# Mutating an antibody against ISG15

ISG15 is a human ubiquitin-like protein induced by interferon, and the target here was one of its ubiquitin-like domains. The site lay mainly across strands and adjoining loops, where a hydrophobic patch was bordered by positively charged side chains and the domain's C-terminal tail.

Target sequence: GWDLTVKMLAGNEFQVSLSSSMSVSELKAQITQKIGVHAFQQRLAVHPSGVALQDRVPLASQGLGPGSTVLLVVDKC

Starting antibody Fv: VH: QVQLQQSGPRLVRPSQTLSLTCAISGDSISSFGYSWSWIRQSPSRGLEWLGRTFTFLLGENKYAVSVESRITVNPDTSRNQFTLQLNSVTPEDTALYYCARDRYLSDDSSYLDYWGQGTLVTVSS VL: QSALTQPASVSGSPGQSITISCTGTSSDVGLSSSVHWYQQHPDKAPKVLLYEVSKRASGVSSRFSGSKSGNTASLTISGLQAEDQADYHCQSDLPGLRIVFGGGTKLTVL

Co-folded model of the target and the binder:
């Protein structure tokens, strides 16, 4: 399993744990569980590079691994 | 103390590009948790946010819908400044233009905590 | 187009209290966003007065207070002084990481 740090624009952080597919979909589901934000509102990027995550590419293929940090921006619909 | 100093021409002809620069002192344009915005003000429209740029979030510049086809906001990290380019201007673009720093809050809202001095730009033949 | 409506003008006498409202023109203002307020004196840039509805920026007098109920935020200035004569703008967020200002309120101190 992976533990990831999720960092938000104000600098606040929280942890999520991935134990299944290690996918963007699983990451978004864990964020929803933690803070109640629907997956369609979540915009994710690799931190600190700022490169946006692609939903259909495995996390490992986007430069992420255990202990990585992702930036979350919540799009208010 | 953070200061934003604006520069650029005050008269622009219709159909040309309006270009302004905002130089930052007392802070880095790359500081996490801040973005950098342009705002304009006219008697008919009040304050109107135009767009913002981030240095820590690639490809995520955001622009007001009203200008998004004509606007570009770019950071210049080597000079610690950011620019506004507004293409194909008309007299409707005559306004007092400001740059500002956006400070983000834990609820993902932001407010503009430092503003430049303002540049009155007239679009006229 | 502003999604936030403010009265165009408000007036008061020295020592009185006045309130300036900021109302969403749809259900959006009260939904997901804080409201922030700016004071702008003539020929000056706006400066932040209140953020997150009611928090005062550094150096702002306790005569300035804010509240929000439903779809309307309010800025209240007590003990009105001549120096309070200025334009006041509210600000909130729109979808897509955009921000919006109210139309602005001119406060006249008579």
């Amino acid at each position: 399993g992976w533990d990831l740090t999720v960092k938000m624009l104000a600098g606040n952080e929280f942890q999520v744990s991935l134990s299944s597919s290690m996918s963007v979909s699983e990451l978004k589901a864990q964020i929803t569980q933690k803070i109640g934000v629907h997956a369609f509102q979540q915009r994710l990027a690799v931190h600190p590079s700022g490169v946006a995550l692609q939903d259909r590419v495995p996390l490992a293929s986007q430069g992420l691994g255990p202990g990585s940090t992702v930036l979350l921006v919540v799009d208010k619909c | 103390q953070v200061q934003l100093q604006q520069s650029g021409p005050r008269l622009v002809r219709p159909s040309q590009t309006l270009s302004l620069t905002c130089a930052i002192s007392g802070d880095s344009i790359s500081s996490f948790g801040y973005s950098w915005s342009w705002i304009r003000q006219s008697p008919s429209r009040g304050l109107e946010w135009l767009g913002r740029t981030f240095t820590f979030l690639l490809g995520e510049n955001k622009y007001a819908v009203s200008v998004e086809s004509r606007i570009t906001v770019n950071p210049d990290t080597s000079r610690n400044q950011f620019t506004l380019q507004l293409n194909s201007v008309t007299p409707e673009d005559t306004a007092l233009y400001y740059c500002a720093r956006d400070r983000y809050l834990s609820d993902d809202s932001s407010y503009l905590d430092y503003w430049g001095q303002g540049t009155l730009v007239t679009v006229s033949s | 187009q502003s999604a936030l409506t403010q009265p165009a003008s408000v007036s008061g006498s020295p020592g009185q209290s006045i309130t300036i409202s900021c109302t969403g023109t749809s259900s959006d203002v009260g939904l997901s966003s804080s409201v922030h307020w700016y004071q702008q004196h003539p020929d000056k840039a706006p400066k932040v007065l209140l953020y997150e509805v009611s928090k005062r920026a550094s150096g702002v007098s306790s005569r300035f207070s804010g509240s929000k109920s439903g779809n309307t935020a309010s800025l209240t200035i007590s003990g009105l002084q001549a120096e309070d004569q200025a334009d006041y703008h509210c600000q909130s967020d729109l979808p897509g990481l955009r921000i919006v200002f109210g139309g602005g309120t001119k406060l006249t101190v008579l």

All structures and outcomes below were computed, with none measured in an assay. Numbering is sequential along each chain rather than by an antibody scheme, and residues without a heavy-chain or light-chain label belong to the target. Each variant was compared with the parent sequence, the best design up to that point.

## Serine in place of light-chain Gly96

It would seem that serine in this CDR-L3 position left predicted affinity where it was. It kept glycine's backbone hydrogen bond to Asp75 and added one to the backbone of Lys76. Neither bond required a serine side chain, and the parent sequence stood.

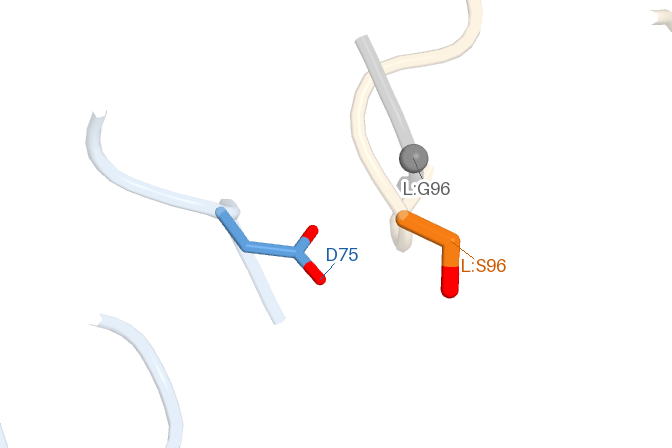
Serine (orange) in place of light-chain Gly96 (gray), with target Asp75 (blue). Dashes in these pictures mark polar contacts in a single prediction; some don't hold up in repeat predictions, and the text doesn't count them.

## Glutamine in place of light-chain Ser32

The glutamine variant was predicted to bind about as well and was not kept. In CDR-L1, serine had only grazed Lys76, and the longer glutamine found no lasting partner, so there was apparently little to lose.

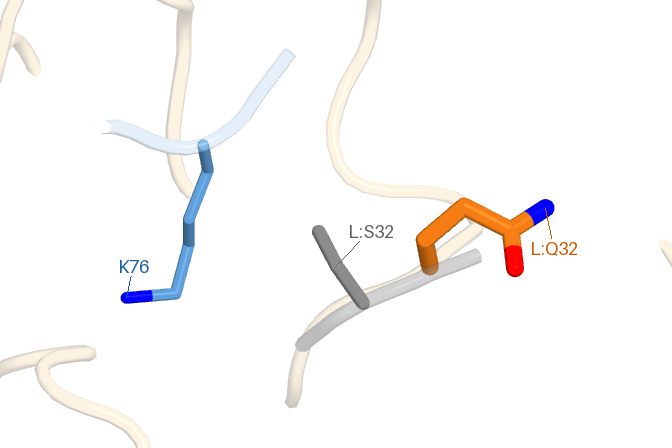
Glutamine in place of light-chain Ser32, with target Lys76.

## Leucine, isoleucine and methionine in place of heavy-chain Phe32, Gly33 and Tyr104; aspartate in place of light-chain Ser32

Computed for these four mutations: far weaker binding. In the parent sequence, heavy-chain Phe32 in CDR-H1 lay against Lys7, Met8, Leu9, His47 and Leu71, while heavy-chain Tyr104 in CDR-H3 also met Leu9. The variant could not be placed reliably on the target. Removing two aromatic rings around Leu9 was a plausible cause, though no mutation was isolated.

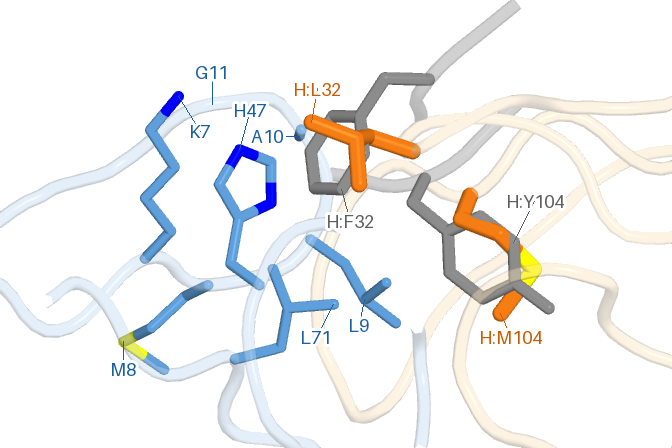
Leucine and methionine in place of heavy-chain Phe32 and Tyr104, with target Lys7, Leu9, His47 and Leu71.

## Asparagine in place of heavy-chain Leu58

The asparagine variant brought no predicted gain and no loss. Leucine, in CDR-H2, had rested on Gly50 and shared a backbone hydrogen bond with it. Asparagine only brushed that region, but neighbouring heavy-chain Leu57 took over the bond, which may have compensated.

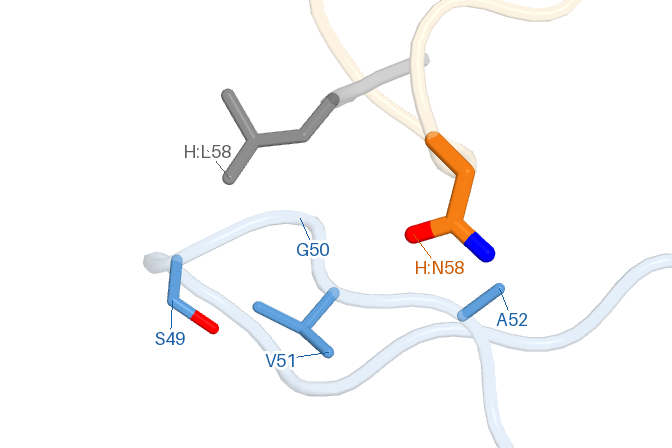
Asparagine in place of heavy-chain Leu58, with target Gly50, Val51 and Ala52.

## Glutamate in place of heavy-chain Ser106

Glutamate here appeared to leave predicted affinity higher, and it joined the parent sequence. From CDR-H3, serine had scarcely reached Ala10 and Asn12, whereas glutamate settled against Asn12. Heavy-chain Asp108 also gained a hydrogen bond to the Val74 backbone. That bond had appeared in neutral variants too, so the longer reach was the likelier explanation.

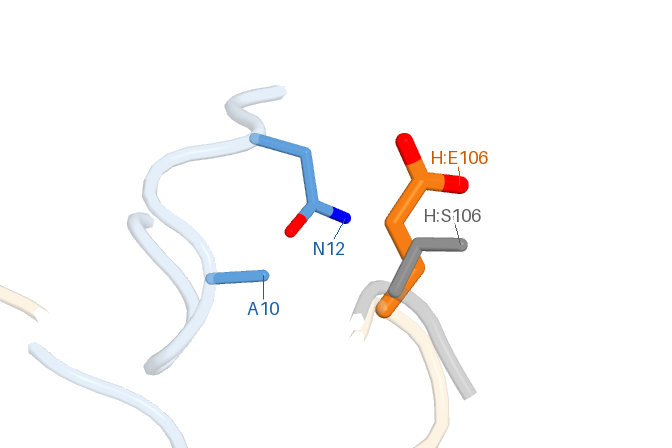
Glutamate in place of heavy-chain Ser106, with target Ala10 and Asn12.

## Phenylalanine and glycine in place of heavy-chain Leu57 and Asp108; serine in place of light-chain Gly96

This variant was modelled as binding about equally well and was set aside. Where leucine had met Leu71, phenylalanine also covered Arg43, Leu44, Ala45, Ala52 and Val73. Glycine gave up the hydrogen bond to Val74, while serine preserved the one to Asp75. A gain and a loss may have cancelled.

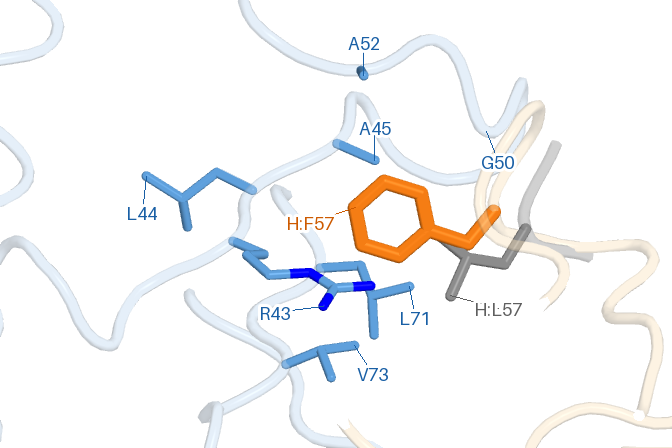
Phenylalanine in place of heavy-chain Leu57, with target Arg43, Ala45, Leu71 and Val73.

## Threonine and alanine in place of heavy-chain Phe32 and Asp108; lysine in place of light-chain Pro95

Computed for this trio: weaker binding. Of the phenyl ring's broad footprint, threonine retained only His47. Alanine touched Val74, but its methyl group could not hydrogen-bond. These losses probably outweighed lysine's new contact with Cys77.

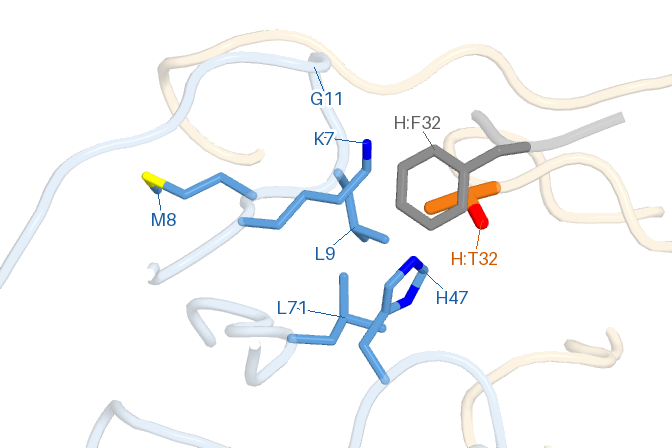
Threonine in place of heavy-chain Phe32, with target Lys7, Leu9, His47 and Leu71.

## Proline in place of heavy-chain Leu58; aspartate and glycine in place of light-chain Ser33 and Leu94

This variant was a keeper, predicted to bind better, and all three mutations were carried forward. Their own contacts did not explain why: proline lost the backbone bond to Gly50, aspartate had no stable partner, and glycine merely skimmed Asp75 and Lys76. Elsewhere, heavy-chain Phe54 gained contact with Leu9, and heavy-chain Glu60 with Arg43 and Val73. Proline restricts a backbone and glycine loosens it, so the loops may have settled differently.

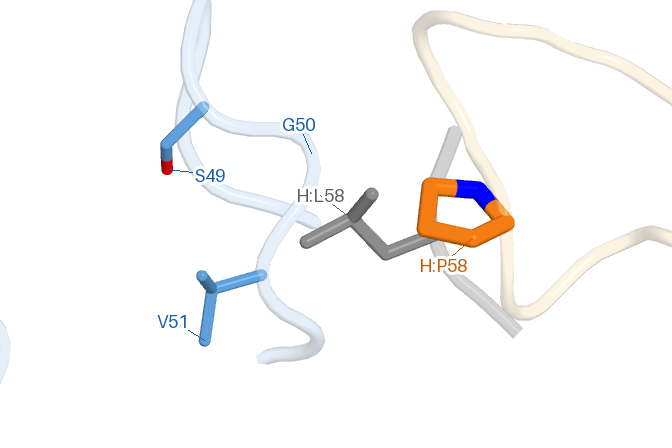
Proline in place of heavy-chain Leu58, with target Ser49, Gly50 and Val51.

## Glutamate, phenylalanine and tyrosine in place of heavy-chain Gly33, Leu57 and Glu106

It would seem that these mutations left predicted affinity far lower, and no reliable binding geometry emerged. Heavy-chain Gly33 had sat at the edge of Leu9, and both variants that enlarged it fared this way. Space there may have been tight, although both carried other mutations.

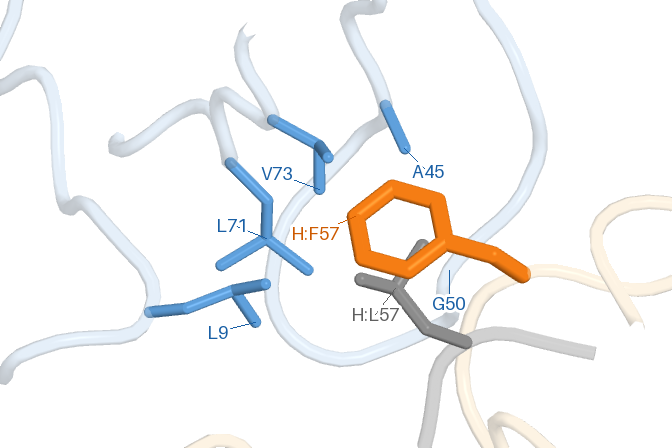
Phenylalanine in place of heavy-chain Leu57, with target Leu9, Ala45, Leu71 and Val73.

## Phenylalanine in place of heavy-chain Leu57; glutamate and serine in place of light-chain Asp93 and Pro95

This variant was expected to bind about as well, leaving the parent sequence unchanged. Phenylalanine pressed against Arg43, Ala45, Leu71 and Val73, where leucine had made only glancing contacts. However, glutamate lost aspartate's salt bridge to Lys76, and heavy-chain Glu60 lost its bridge to Arg43. Fuller packing may have been offset by poorer charge pairing.

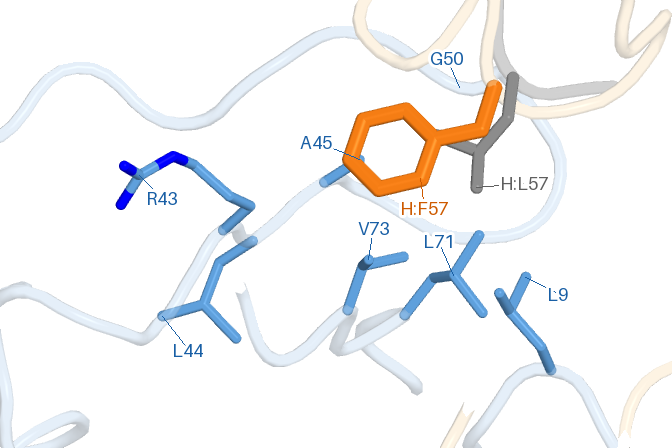
Phenylalanine in place of heavy-chain Leu57, with target Arg43, Ala45, Leu71 and Val73.

## Lysine in place of heavy-chain Asp108

Computed for lysine alone: much weaker binding. Aspartate had touched Val73 and hydrogen-bonded to the Val74 backbone. Lysine lay against Met8, Val74 and Lys76 without that bond, and heavy-chain Phe54 and Phe56 both came off Leu9. A long, positive side chain probably suited neither the backbone partner nor nearby Lys76.

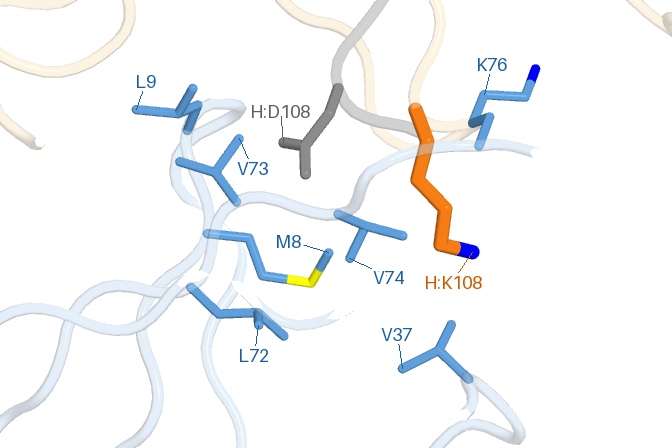
Lysine in place of heavy-chain Asp108, with target Met8, Val73, Val74 and Lys76.

## Threonine and asparagine in place of heavy-chain Ser30 and Asp102; arginine and phenylalanine in place of light-chain Gly30 and Ser32

This variant was one to keep, with better predicted binding, and it became the parent sequence. Arginine reached from CDR-L1 to hydrogen-bond with the Cys77 backbone, where glycine had offered no lasting contact. Phenylalanine lost serine's hydrogen bond to Lys76, and light-chain Asp93 lost its salt bridge there. Neither heavy-chain position steadily touched the target before or after. Arginine's bond was the visible gain, but the credit belonged to the set.

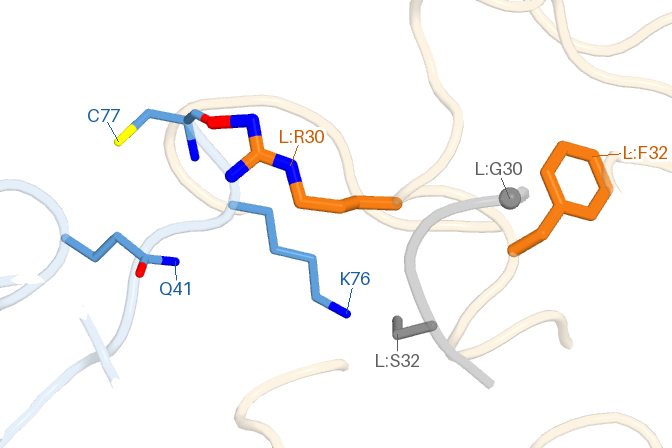
Arginine and phenylalanine in place of light-chain Gly30 and Ser32, with target Gln41, Lys76 and Cys77 and the old binder overlaid on the new pose.

## Isoleucine, valine and leucine in place of heavy-chain Phe32, Glu60 and Glu106

These mutations seemed to leave modelled affinity far lower. The antibody shifted on the target, with isoleucine meeting Pro48 and Leu71 but abandoning Lys7, Leu9 and His47. Valine still touched Arg43 but could not form glutamate's salt bridge, while leucine lay against Ala10 and Asn12. Aliphatic side chains apparently could not replace the ring and charges together.

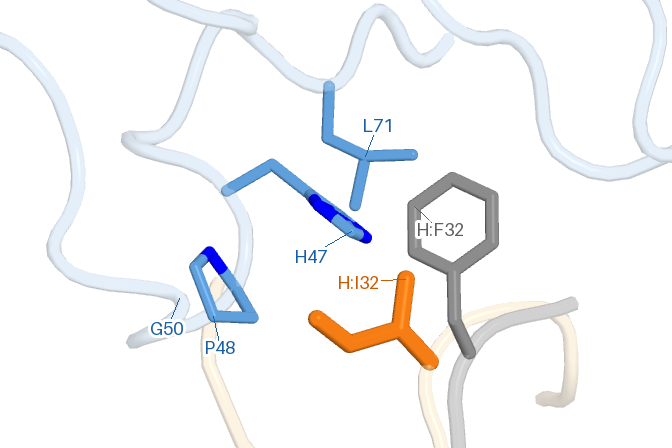
Isoleucine in place of heavy-chain Phe32, with target His47, Pro48 and Leu71 and the old binder overlaid on the new pose.

## Glycine in place of heavy-chain Asp108

The glycine variant was predicted to bind far worse. The hydrogen bond to Val74 vanished, and heavy-chain Glu60 lost its Arg43 salt bridge and Val73 contact. Aspartate may therefore have steadied the wider interface. The same mutation had been tolerated in an earlier parent sequence alongside two others, so its cost seemed to depend on context.

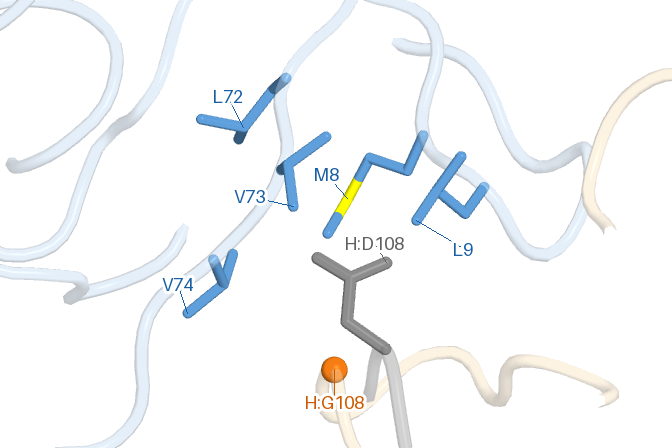
Glycine in place of heavy-chain Asp108, with target Leu9, Val73 and Val74.

## Tryptophan and glutamine in place of heavy-chain Phe32 and Asp107; tyrosine in place of light-chain Arg30

Computed for this combination: weaker binding. Tryptophan kept Lys7 and Leu71 and hydrogen-bonded to the backbones of Met8 and Leu9, but lost His47. Glutamine exchanged a salt bridge with Lys76 for a backbone hydrogen bond, and tyrosine lost arginine's bond to Cys77. Any of these could have contributed.

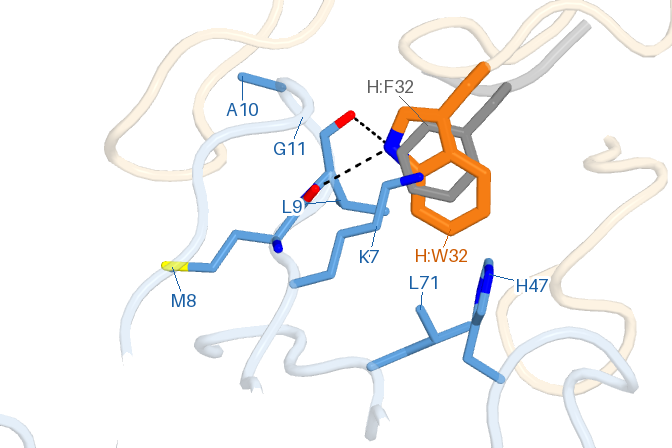
Tryptophan in place of heavy-chain Phe32, with target Lys7, Met8, Leu9, His47 and Leu71.

## Leucine and asparagine in place of heavy-chain Glu106 and Asp108; serine and phenylalanine in place of light-chain Gly96 and Leu97

This variant was one to drop, with far worse predicted binding. Phenylalanine spread along Val73 to Lys76, and leucine met Ala10 and Asn12. Yet asparagine, despite resembling aspartate in shape, lost the Val74 hydrogen bond, and the salt bridges to Arg43 and Lys76 disappeared. Added packing seemed a poor substitute for those polar contacts.

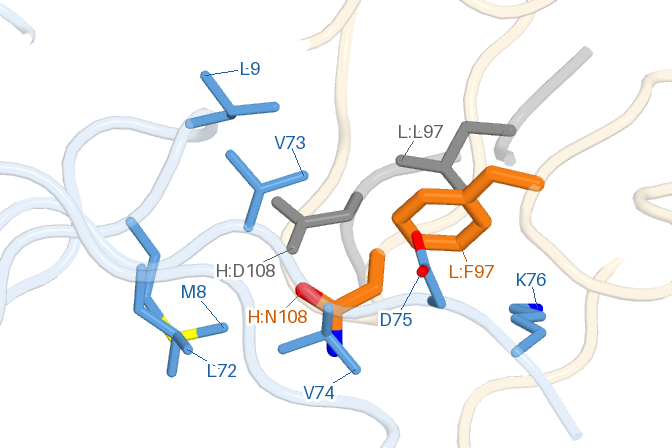
Phenylalanine in place of light-chain Leu97 and asparagine in place of heavy-chain Asp108, with target Val73 to Lys76.

## Methionine in place of heavy-chain Phe54

It would seem that methionine left predicted affinity unchanged, so phenylalanine stayed. Both rested on Leu9, suggesting that a flexible hydrophobic side chain could serve here as well as a ring. Heavy-chain Asp107 lost its salt bridge to Lys76, while light-chain Arg30 gained hydrogen bonds to that residue.

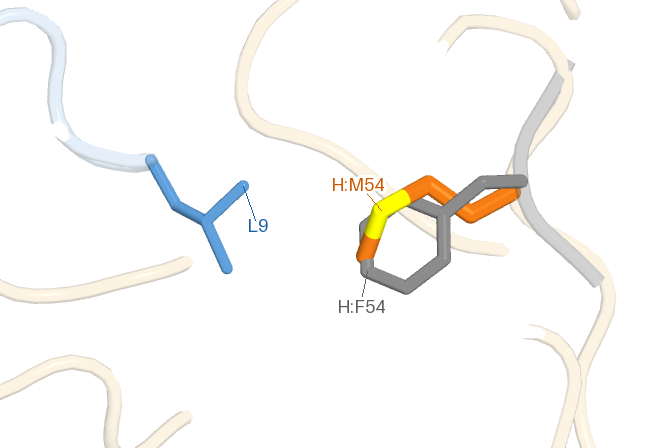
Methionine in place of heavy-chain Phe54, with target Leu9.

## The final design and what ISG15 favored

The best design was predicted to bind far better than the start, with a confidently modelled interface. It carried threonine, proline, asparagine and glutamate in place of heavy-chain Ser30, Leu58, Asp102 and Ser106, plus arginine, phenylalanine, aspartate and glycine in place of light-chain Gly30, Ser32, Ser33 and Leu94.

Final sequence: VH: QVQLQQSGPRLVRPSQTLSLTCAISGDSITSFGYSWSWIRQSPSRGLEWLGRTFTFLPGENKYAVSVESRITVNPDTSRNQFTLQLNSVTPEDTALYYCARNRYLEDDSSYLDYWGQGTLVTVSS VL: QSALTQPASVSGSPGQSITISCTGTSSDVRLFDSVHWYQQHPDKAPKVLLYEVSKRASGVSSRFSGSKSGNTASLTISGLQAEDQADYHCQSDGPGLRIVFGGGTKLTVL

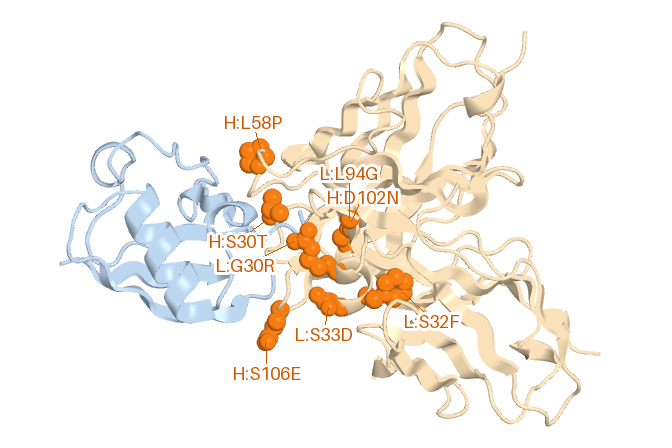
The final complex, with the target pale blue, the antibody pale orange and the mutated side chains as orange spheres.

The predictions favored a hydrophobic cover over Leu9 and Leu71, supplied by heavy-chain Phe32, Phe54, Phe56, Leu57 and Tyr104. Methionine was tolerated in place of heavy-chain Phe54. Every variant replacing heavy-chain Phe32 or enlarging heavy-chain Gly33 did worse, though always with other mutations present.

Around that patch, they favored acidic side chains: heavy-chain Asp108 at the Val74 backbone and heavy-chain Glu106 against Asn12, both supported by single mutations, and less certainly heavy-chain Glu60 opposite Arg43. At the target's tail, light-chain Arg30 reached Cys77 and light-chain Gly96 bonded to Asp75, while individual salt bridges to Lys76 seemed replaceable. The predictions argued against reversing the charge of heavy-chain Asp108 or removing its side chain, and against trading the polar rim for extra hydrophobic contact.